# Side-chain replacements in a minibinder against a Marinitoga phosphoesterase

The target is a phosphoesterase, or possibly one domain of it, from an unclassified Marinitoga.

Target sequence: MKLAIISDTHGSIFCFEKALKYIKEADRLIHLGDFLYHGPRNSLPEGYEPMELANRLTTFSKRTFVTGNCDSPIDLKLLNIPESTPYVIESYGPFNFFFAHGWDPDLEDSILLAKKYNCQYLIHGHTHIPRFDKVDNIVVINPGSMSIPKENSPNSILLVEVDMDSIEFKFIDILKDIVYMEY

Starting minibinder, 91 residues: QSPFRSRSAEEYFFEQYGSPREYLREFFGENPEYRDEVEAFADDEEEIEQAFRFLFDYFDSLFEFLGKFSEEELLELMEEEFAFFLFALLV

A model of the two together, with the target as the first chain:
Amino acid sequence: MKLAIISDTHGSIFCFEKALKYIKEADRLIHLGDFLYHGPRNSLPEGYEPMELANRLTTFSKRTFVTGNCDSPIDLKLLNIPESTPYVIESYGPFNFFFAHGWDPDLEDSILLAKKYNCQYLIHGHTHIPRFDKVDNIVVINPGSMSIPKENSPNSILLVEVDMDSIEFKFIDILKDIVYMEY
Amino acid sequence: QSPFRSRSAEEYFFEQYGSPREYLREFFGENPEYRDEVEAFADDEEEIEQAFRFLFDYFDSLFEFLGKFSEEELLELMEEEFAFFLFALLV
Repeated sequence: MKLAIISDTHGSIFCFEKALKYIKEADRLIHLGDFLYHGPRNSLPEGYEPMELANRLTTFSKRTFVTGNCDSPIDLKLLNIPESTPYVIESYGPFNFFFAHGWDPDLEDSILLAKKYNCQYLIHGHTHIPRFDKVDNIVVINPGSMSIPKENSPNSILLVEVDMDSIEFKFIDILKDIVYMEY
Repeated sequence: QSPFRSRSAEEYFFEQYGSPREYLREFFGENPEYRDEVEAFADDEEEIEQAFRFLFDYFDSLFEFLGKFSEEELLELMEEEFAFFLFALLV
């Protein structure tokens, strides 16, 4: 099973289209929040077209959409998301995944919840910085931001391939079309 | 014809709430826990104007798509959106 995991897209249709070839090959699209609105104090991402991105995202039926701190009531209606979804727990193969944006619950509380629900993987966004670290017995992962990367990180997405007894993680720089980290 | 098609988000905001400064004053009354943040933000008229200009432009970019909602639904959405946006600015 193949998962495409994206986060912090902030309305960039340009970056979404760069990632589309990877997303179309996945069995499921997972979005960790901050879909459309970039915020009044941030620079606009390249190709900022929030309505067009929303139209594109609503075409995906096999999806898990988590909501973040910038996902307003109007944004949720544009995305056909009926209510705020601060975290989701899903199982793929033998592995339990905790998906959250990382704002509320924050990372510390998300780790506690992931432990409570016996998750091996916690995948979050919000920081715009790619991450792959082990914290206690949980692997904490951030795909980075597709559109507004921070700390000189790539415009990034995460591809996950899950089998009955194995799991593989590939971080893609979508502008260069390369795997820049792999686990 | 929708009133939003004949008016900008700024014009509609002014009619409903008055100035951004007046809206901030009422937000402060409803959210006393953010008093320091609101007071610091409210003292910078240029920052207030720039932030609300961006909000109005964002809302205007969505109005054409949101024309399928009734006026009452859209007014409720606008009220929630402005409060949400202000909270995001302060935090």

The site spans the target's loop residues L36–R41, Y48, G68–S72 and W103, and its helical residues P50, M51 and P73–L78. All structures and effects here are computed predictions, with nothing measured. Replacements are always in the binder, and each mutant is made from and compared with the incumbent, the best design so far.

## E47K and L66Y

Q: What happens with E47K and L66Y, both in helix 4?

A: The pair is predicted to be damaging. Position 47 has no stable target contact either way, and Y66, like the leucine, only grazes target I74. Binder F59 loses I74, while the V91 backbone gains a hydrogen bond to target R41. The larger ring may disturb neighbouring packing, but the charge reversal could also matter.

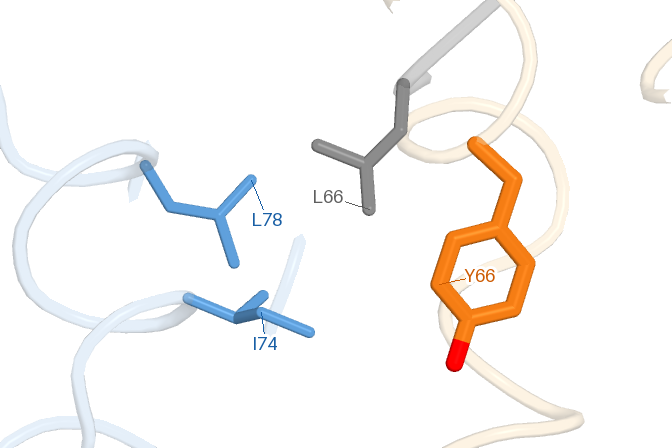
L66Y near target I74 and L78, with the old side chain gray, the new one orange and target residues blue. Each close-up shows one of several predicted models, with close polar atoms joined by dashes; the text follows the consensus of the predictions, so the two can differ.

## F84N and L89M

Q: How do F84N and L89M fare in helix 5?

A: They are predicted to be damaging. F84 covers target C70, D71, S72 and P73, whereas the smaller asparagine reaches only S72. Binder E81 also loses its hydrogen bond to the target's I74 backbone. M89 keeps the leucine's contact with target P40, so reduced coverage at 84 is the likelier cause.

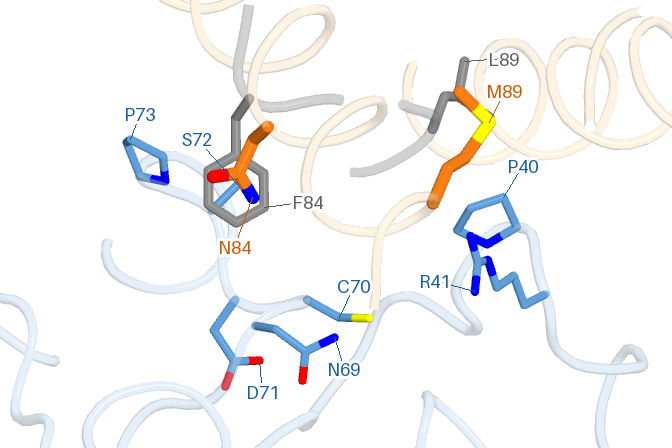
F84N and L89M with target P40 and N69–P73.

## F41V and L62A

Q: What about F41V in helix 3 with L62A in helix 4?

A: This mutant is predicted to be tolerated, with little net change, so the incumbent stays. V41 newly brushes target R41, and A62 keeps target M51 but loses L78. Binder F54 and F65 lose contacts, while Y58 and S61 gain target M51 and L66 gains target K77. This repacking may offset the shorter side chain.

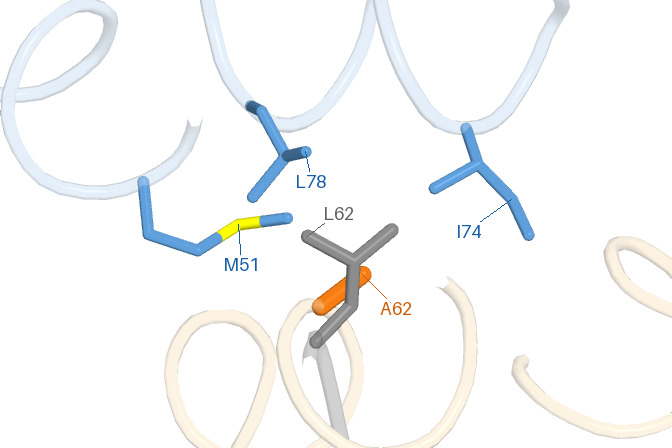
L62A beside target M51, I74 and L78.

## E47A and L62G

Q: And if E47A accompanies L62G?

A: The result is predicted to be severely damaging. No reliable bound arrangement emerges. Glycine removes the side chain that lay against target M51 and L78 and tends to destabilize helices, a plausible cause, although E47A may contribute.

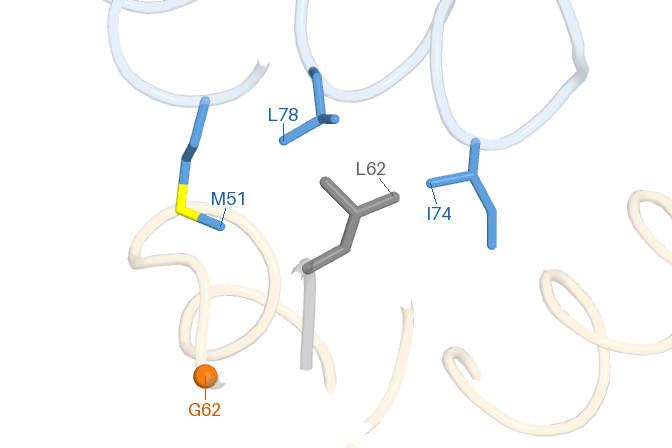
L62G laid onto the earlier design's pose, with target M51, I74 and L78.

## E47Q and L62R

Q: What do E47Q and L62R do?

A: Together they are predicted to be damaging, and the binder's placement becomes uncertain. Arginine would bring a long, charged side chain to the greasy patch at target M51 and L78, probably a poor match.

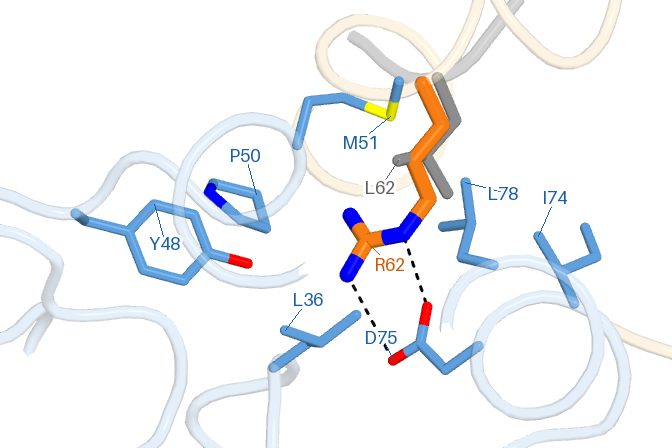
L62R among target P50, M51, I74, D75 and L78.

## F84H and F85D

Q: What follows from F84H and F85D, neighbours in helix 5?

A: This combination is predicted to be damaging. With no dependable pose, new contacts cannot be read. F85 lay against target Y37 and P40, and aspartate would put a charge on that largely nonpolar surface, but its effect cannot be separated from the histidine's.

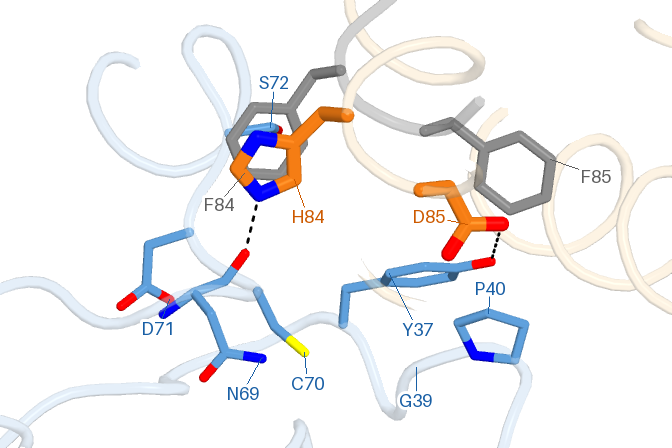
F84H and F85D with target Y37, P40 and N69–S72.

## L66I and F85L

Q: How does the binder take L66I and F85L?

A: The mutant is predicted to be severely damaging. Both positions stay hydrophobic, yet no convincing complex forms. Leucine may fit target Y37 and P40 less well than the ring, or the branched isoleucine may strain helix 4.

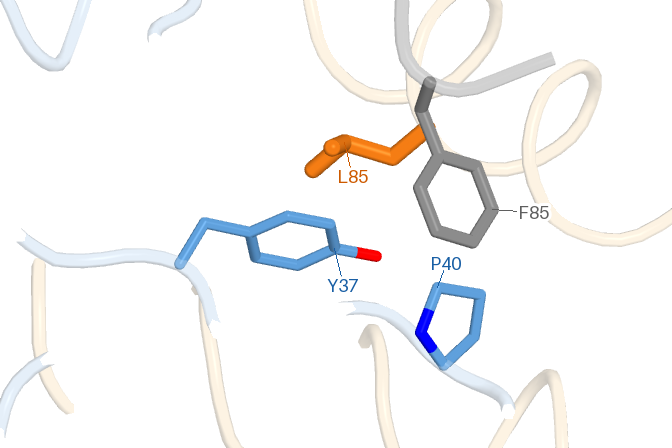
F85L beside target Y37 and P40.

## L62S and L89M

Q: What comes of pairing L62S with L89M?

A: It is predicted to be damaging, leaving the docking unresolved. Serine is small and polar, and since alanine was accommodated here, its polarity beside target M51 and L78 is more suspect than its size. L89M could share the blame.

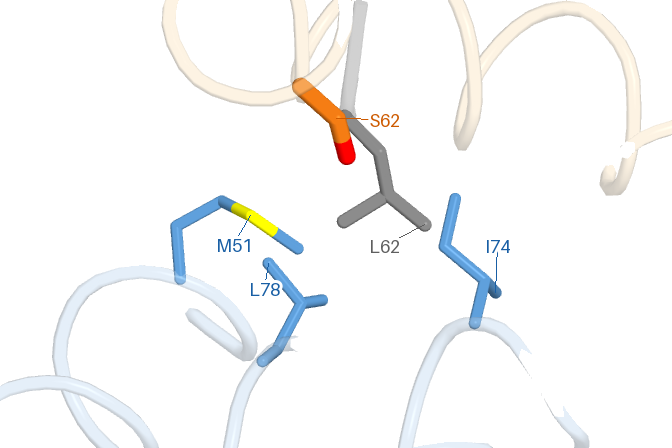
L62S facing target M51, I74 and L78.

## F65L and L89M

Q: What if L89M comes with F65L, in helix 4?

A: These replacements are predicted to be severely damaging, and no trustworthy pose remains. F65 joins binder L62 against target M51 and L78, a patch that leucine may cover too thinly. L89M has appeared only in damaging pairs, so it stays under suspicion too.

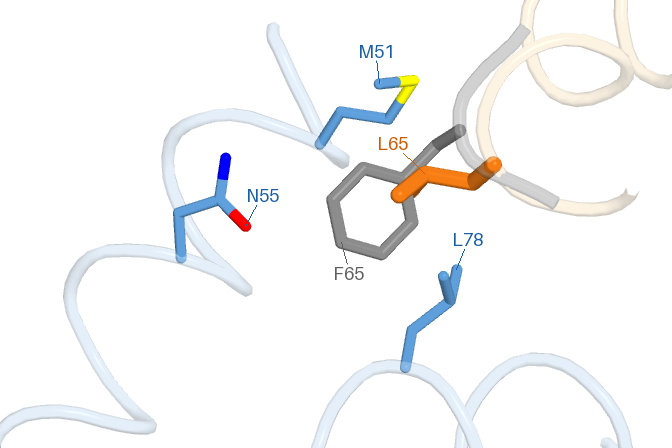
F65L near target M51, N55 and L78.

## Y58D and F85I

Q: What is the effect of Y58D in helix 4 with F85I?

A: The effect is predicted to be severely damaging. The binder finds no well-defined position. Y58 rests on target Y37, Y48 and P50 and hydrogen-bonds to target D75. Aspartate would give up that packing and might repel D75, while F85I removes another ring from the interface.

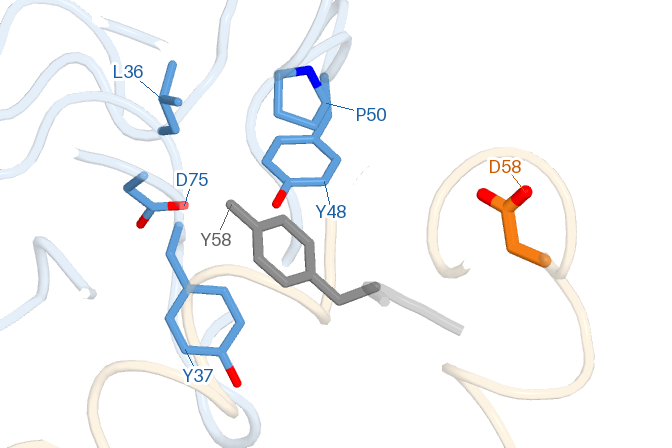
Y58D laid onto the earlier design's pose, with target Y37, Y48, P50 and D75.

## E81S and F84H

Q: Where do E81S and F84H, both in helix 5, lead?

A: They are predicted to be strongly advantageous, and this mutant becomes the incumbent. E81 sat close to target D75, acid beside acid. Serine removes that likely repulsion and keeps the packing and backbone hydrogen bond with target I74. H84 gives up target C70 but still covers D71–P73 and adds a hydrogen bond to the N69 backbone. Nearby, binder F85 trades target P40 for C70. Both replacements make chemical sense, and neither is tested alone.

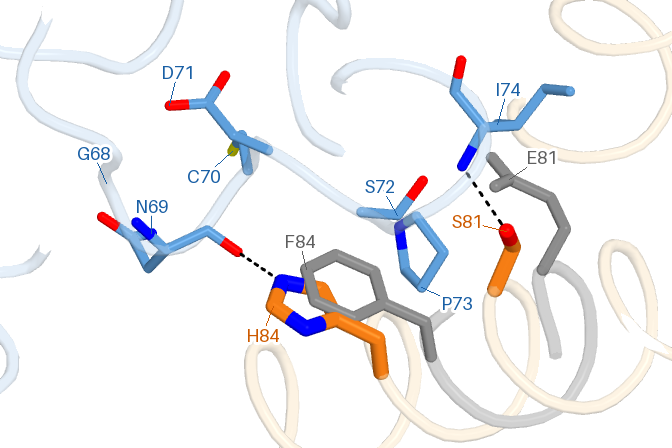
E81S and F84H along target G68–I74.

## I48V and F54N

Q: What do I48V and F54N bring to helix 4?

A: This pair is predicted to be advantageous and is carried forward. Position 48 makes no lasting target contact before or after. N54 retains the phenylalanine's packing on target H38 and P40 and adds hydrogen bonds to the backbone of G39, P40 and N42. An amide plausibly suits this loop, though I48V may act indirectly.

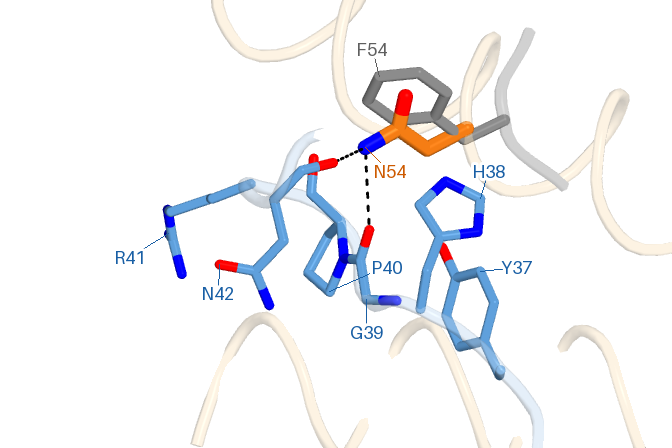
F54N against the target loop Y37–N42.

## L77I and V91Q

Q: How do L77I in helix 5 and V91Q at the C-terminus compare?

A: They are predicted to be tolerated, without a gain, and are not kept. Isoleucine meets target P73, I74 and K77 just as leucine does, and either residue at 91 only skims target W103. Binder F69 picks up target I74, to no evident benefit.

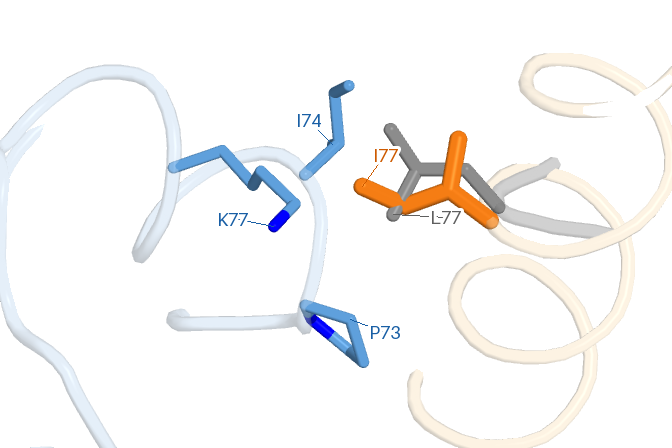
L77I against target P73, I74 and K77.

## L77I and F85N

Q: And L77I together with F85N?

A: This too is predicted to be tolerated, leaving the incumbent in place. I77 keeps the same partners, but N85 only brushes target Y37, C70 and S72, where the ring packed. Binder S81 and H84 lose hydrogen bonds to target S72 and the D71 backbone. The contacts do not explain why this costs so little.

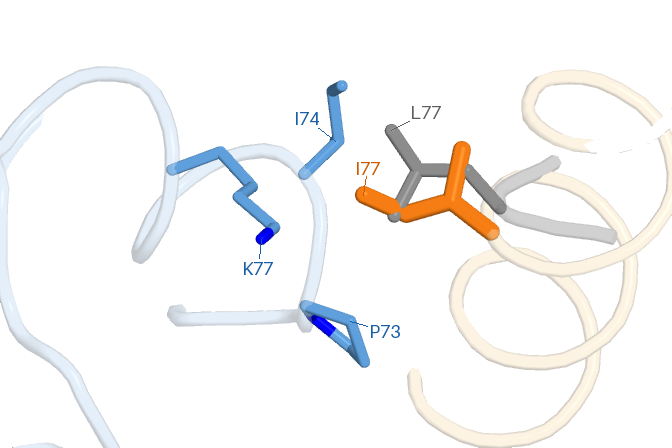
L77I in this mutant, beside target P73, I74 and K77.

## F4K and A51H

Q: What happens with F4K in the N-terminal loop and A51H in helix 4?

A: The mutant is predicted to be advantageous and takes over as incumbent. Neither K4 nor H51 holds a target contact, although A51 grazed target Y37 and P40. Binder N54 even loses its packing on target P40 and its hydrogen bonds to the G39 and P40 backbone. The interface contacts leave this gain unexplained.

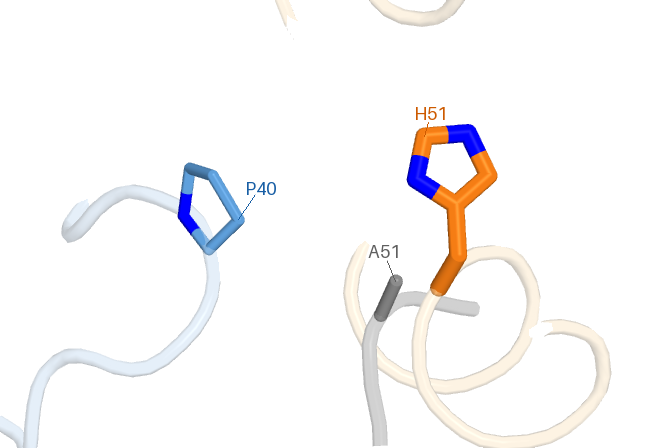
A51H near target P40.

## N54E and F85G

Q: How do N54E and F85G turn out?

A: They are predicted to be damaging. E54 still lies against target H38, but G85 abandons target Y37, C70 and S72, and binder S81 loses its hydrogen bond to S72. Binder V91 gains packing on target W103. Since asparagine was accommodated at 85, the trouble may be glycine's missing side chain and flexibility, or the new charge at 54.

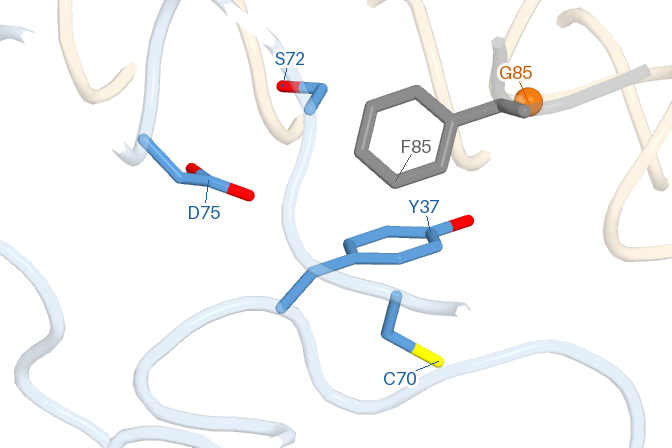
F85G with target Y37, C70, S72 and D75.

## S6E and E45K

Q: What about S6E in the N-terminal loop and E45K in helix 4?

A: These are predicted to be tolerated, changing essentially nothing, and are not adopted. Neither position engages the target before or after, which probably explains why the charges matter so little.

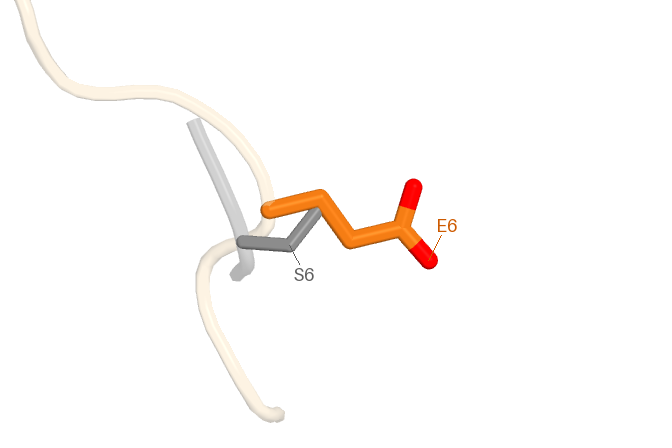
S6E, with no target residue close enough to be drawn.

## What the target asks of a binder

The best design carries F4K, I48V, A51H, F54N, E81S and F84H. It is predicted to be far better than the start, with a confidently modelled interface.

Final sequence: QSPKRSRSAEEYFFEQYGSPREYLREFFGENPEYRDEVEAFADDEEEVEQHFRNLFDYFDSLFEFLGKFSEEELLELMEESFAHFLFALLV

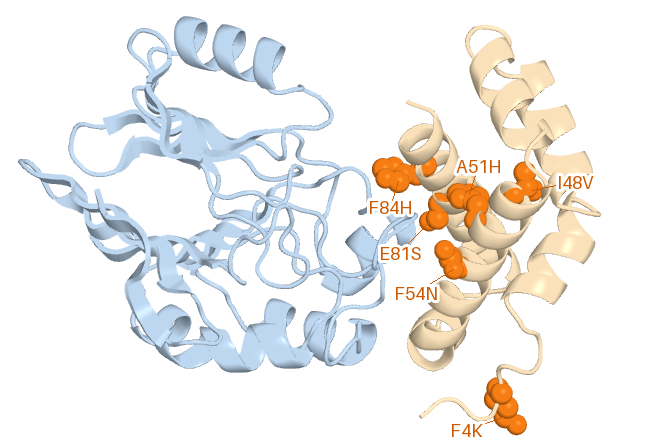
The whole final complex, with the target pale blue, the binder pale orange and side chains that differ from the start as orange spheres.

The predictions favor a hydrophobic face on helix 4. Binder Y58 packs near target Y37 and P50 and hydrogen-bonds to D75, L62 and F65 cover target M51 and L78, and F59 and L66 meet target I74. At the edges, binder N54 rests on target H38, and E47 forms a salt bridge with target R41 in the final model.

On helix 5, they favor leucine or isoleucine at 77, and a small, neutral hydrogen-bonding residue at 81 together with a polar ring at 84, facing target N69–I74. Binder F85 against target Y37 and L89 against target P40 are the safest choices, though asparagine at 85 is tolerated in the improved design.

Because every replacement came with a partner, the cautions are inferences: avoid acids near target D75, glycine or polar residues at 62, glycine at 85, and removal of the rings at 58 and 65.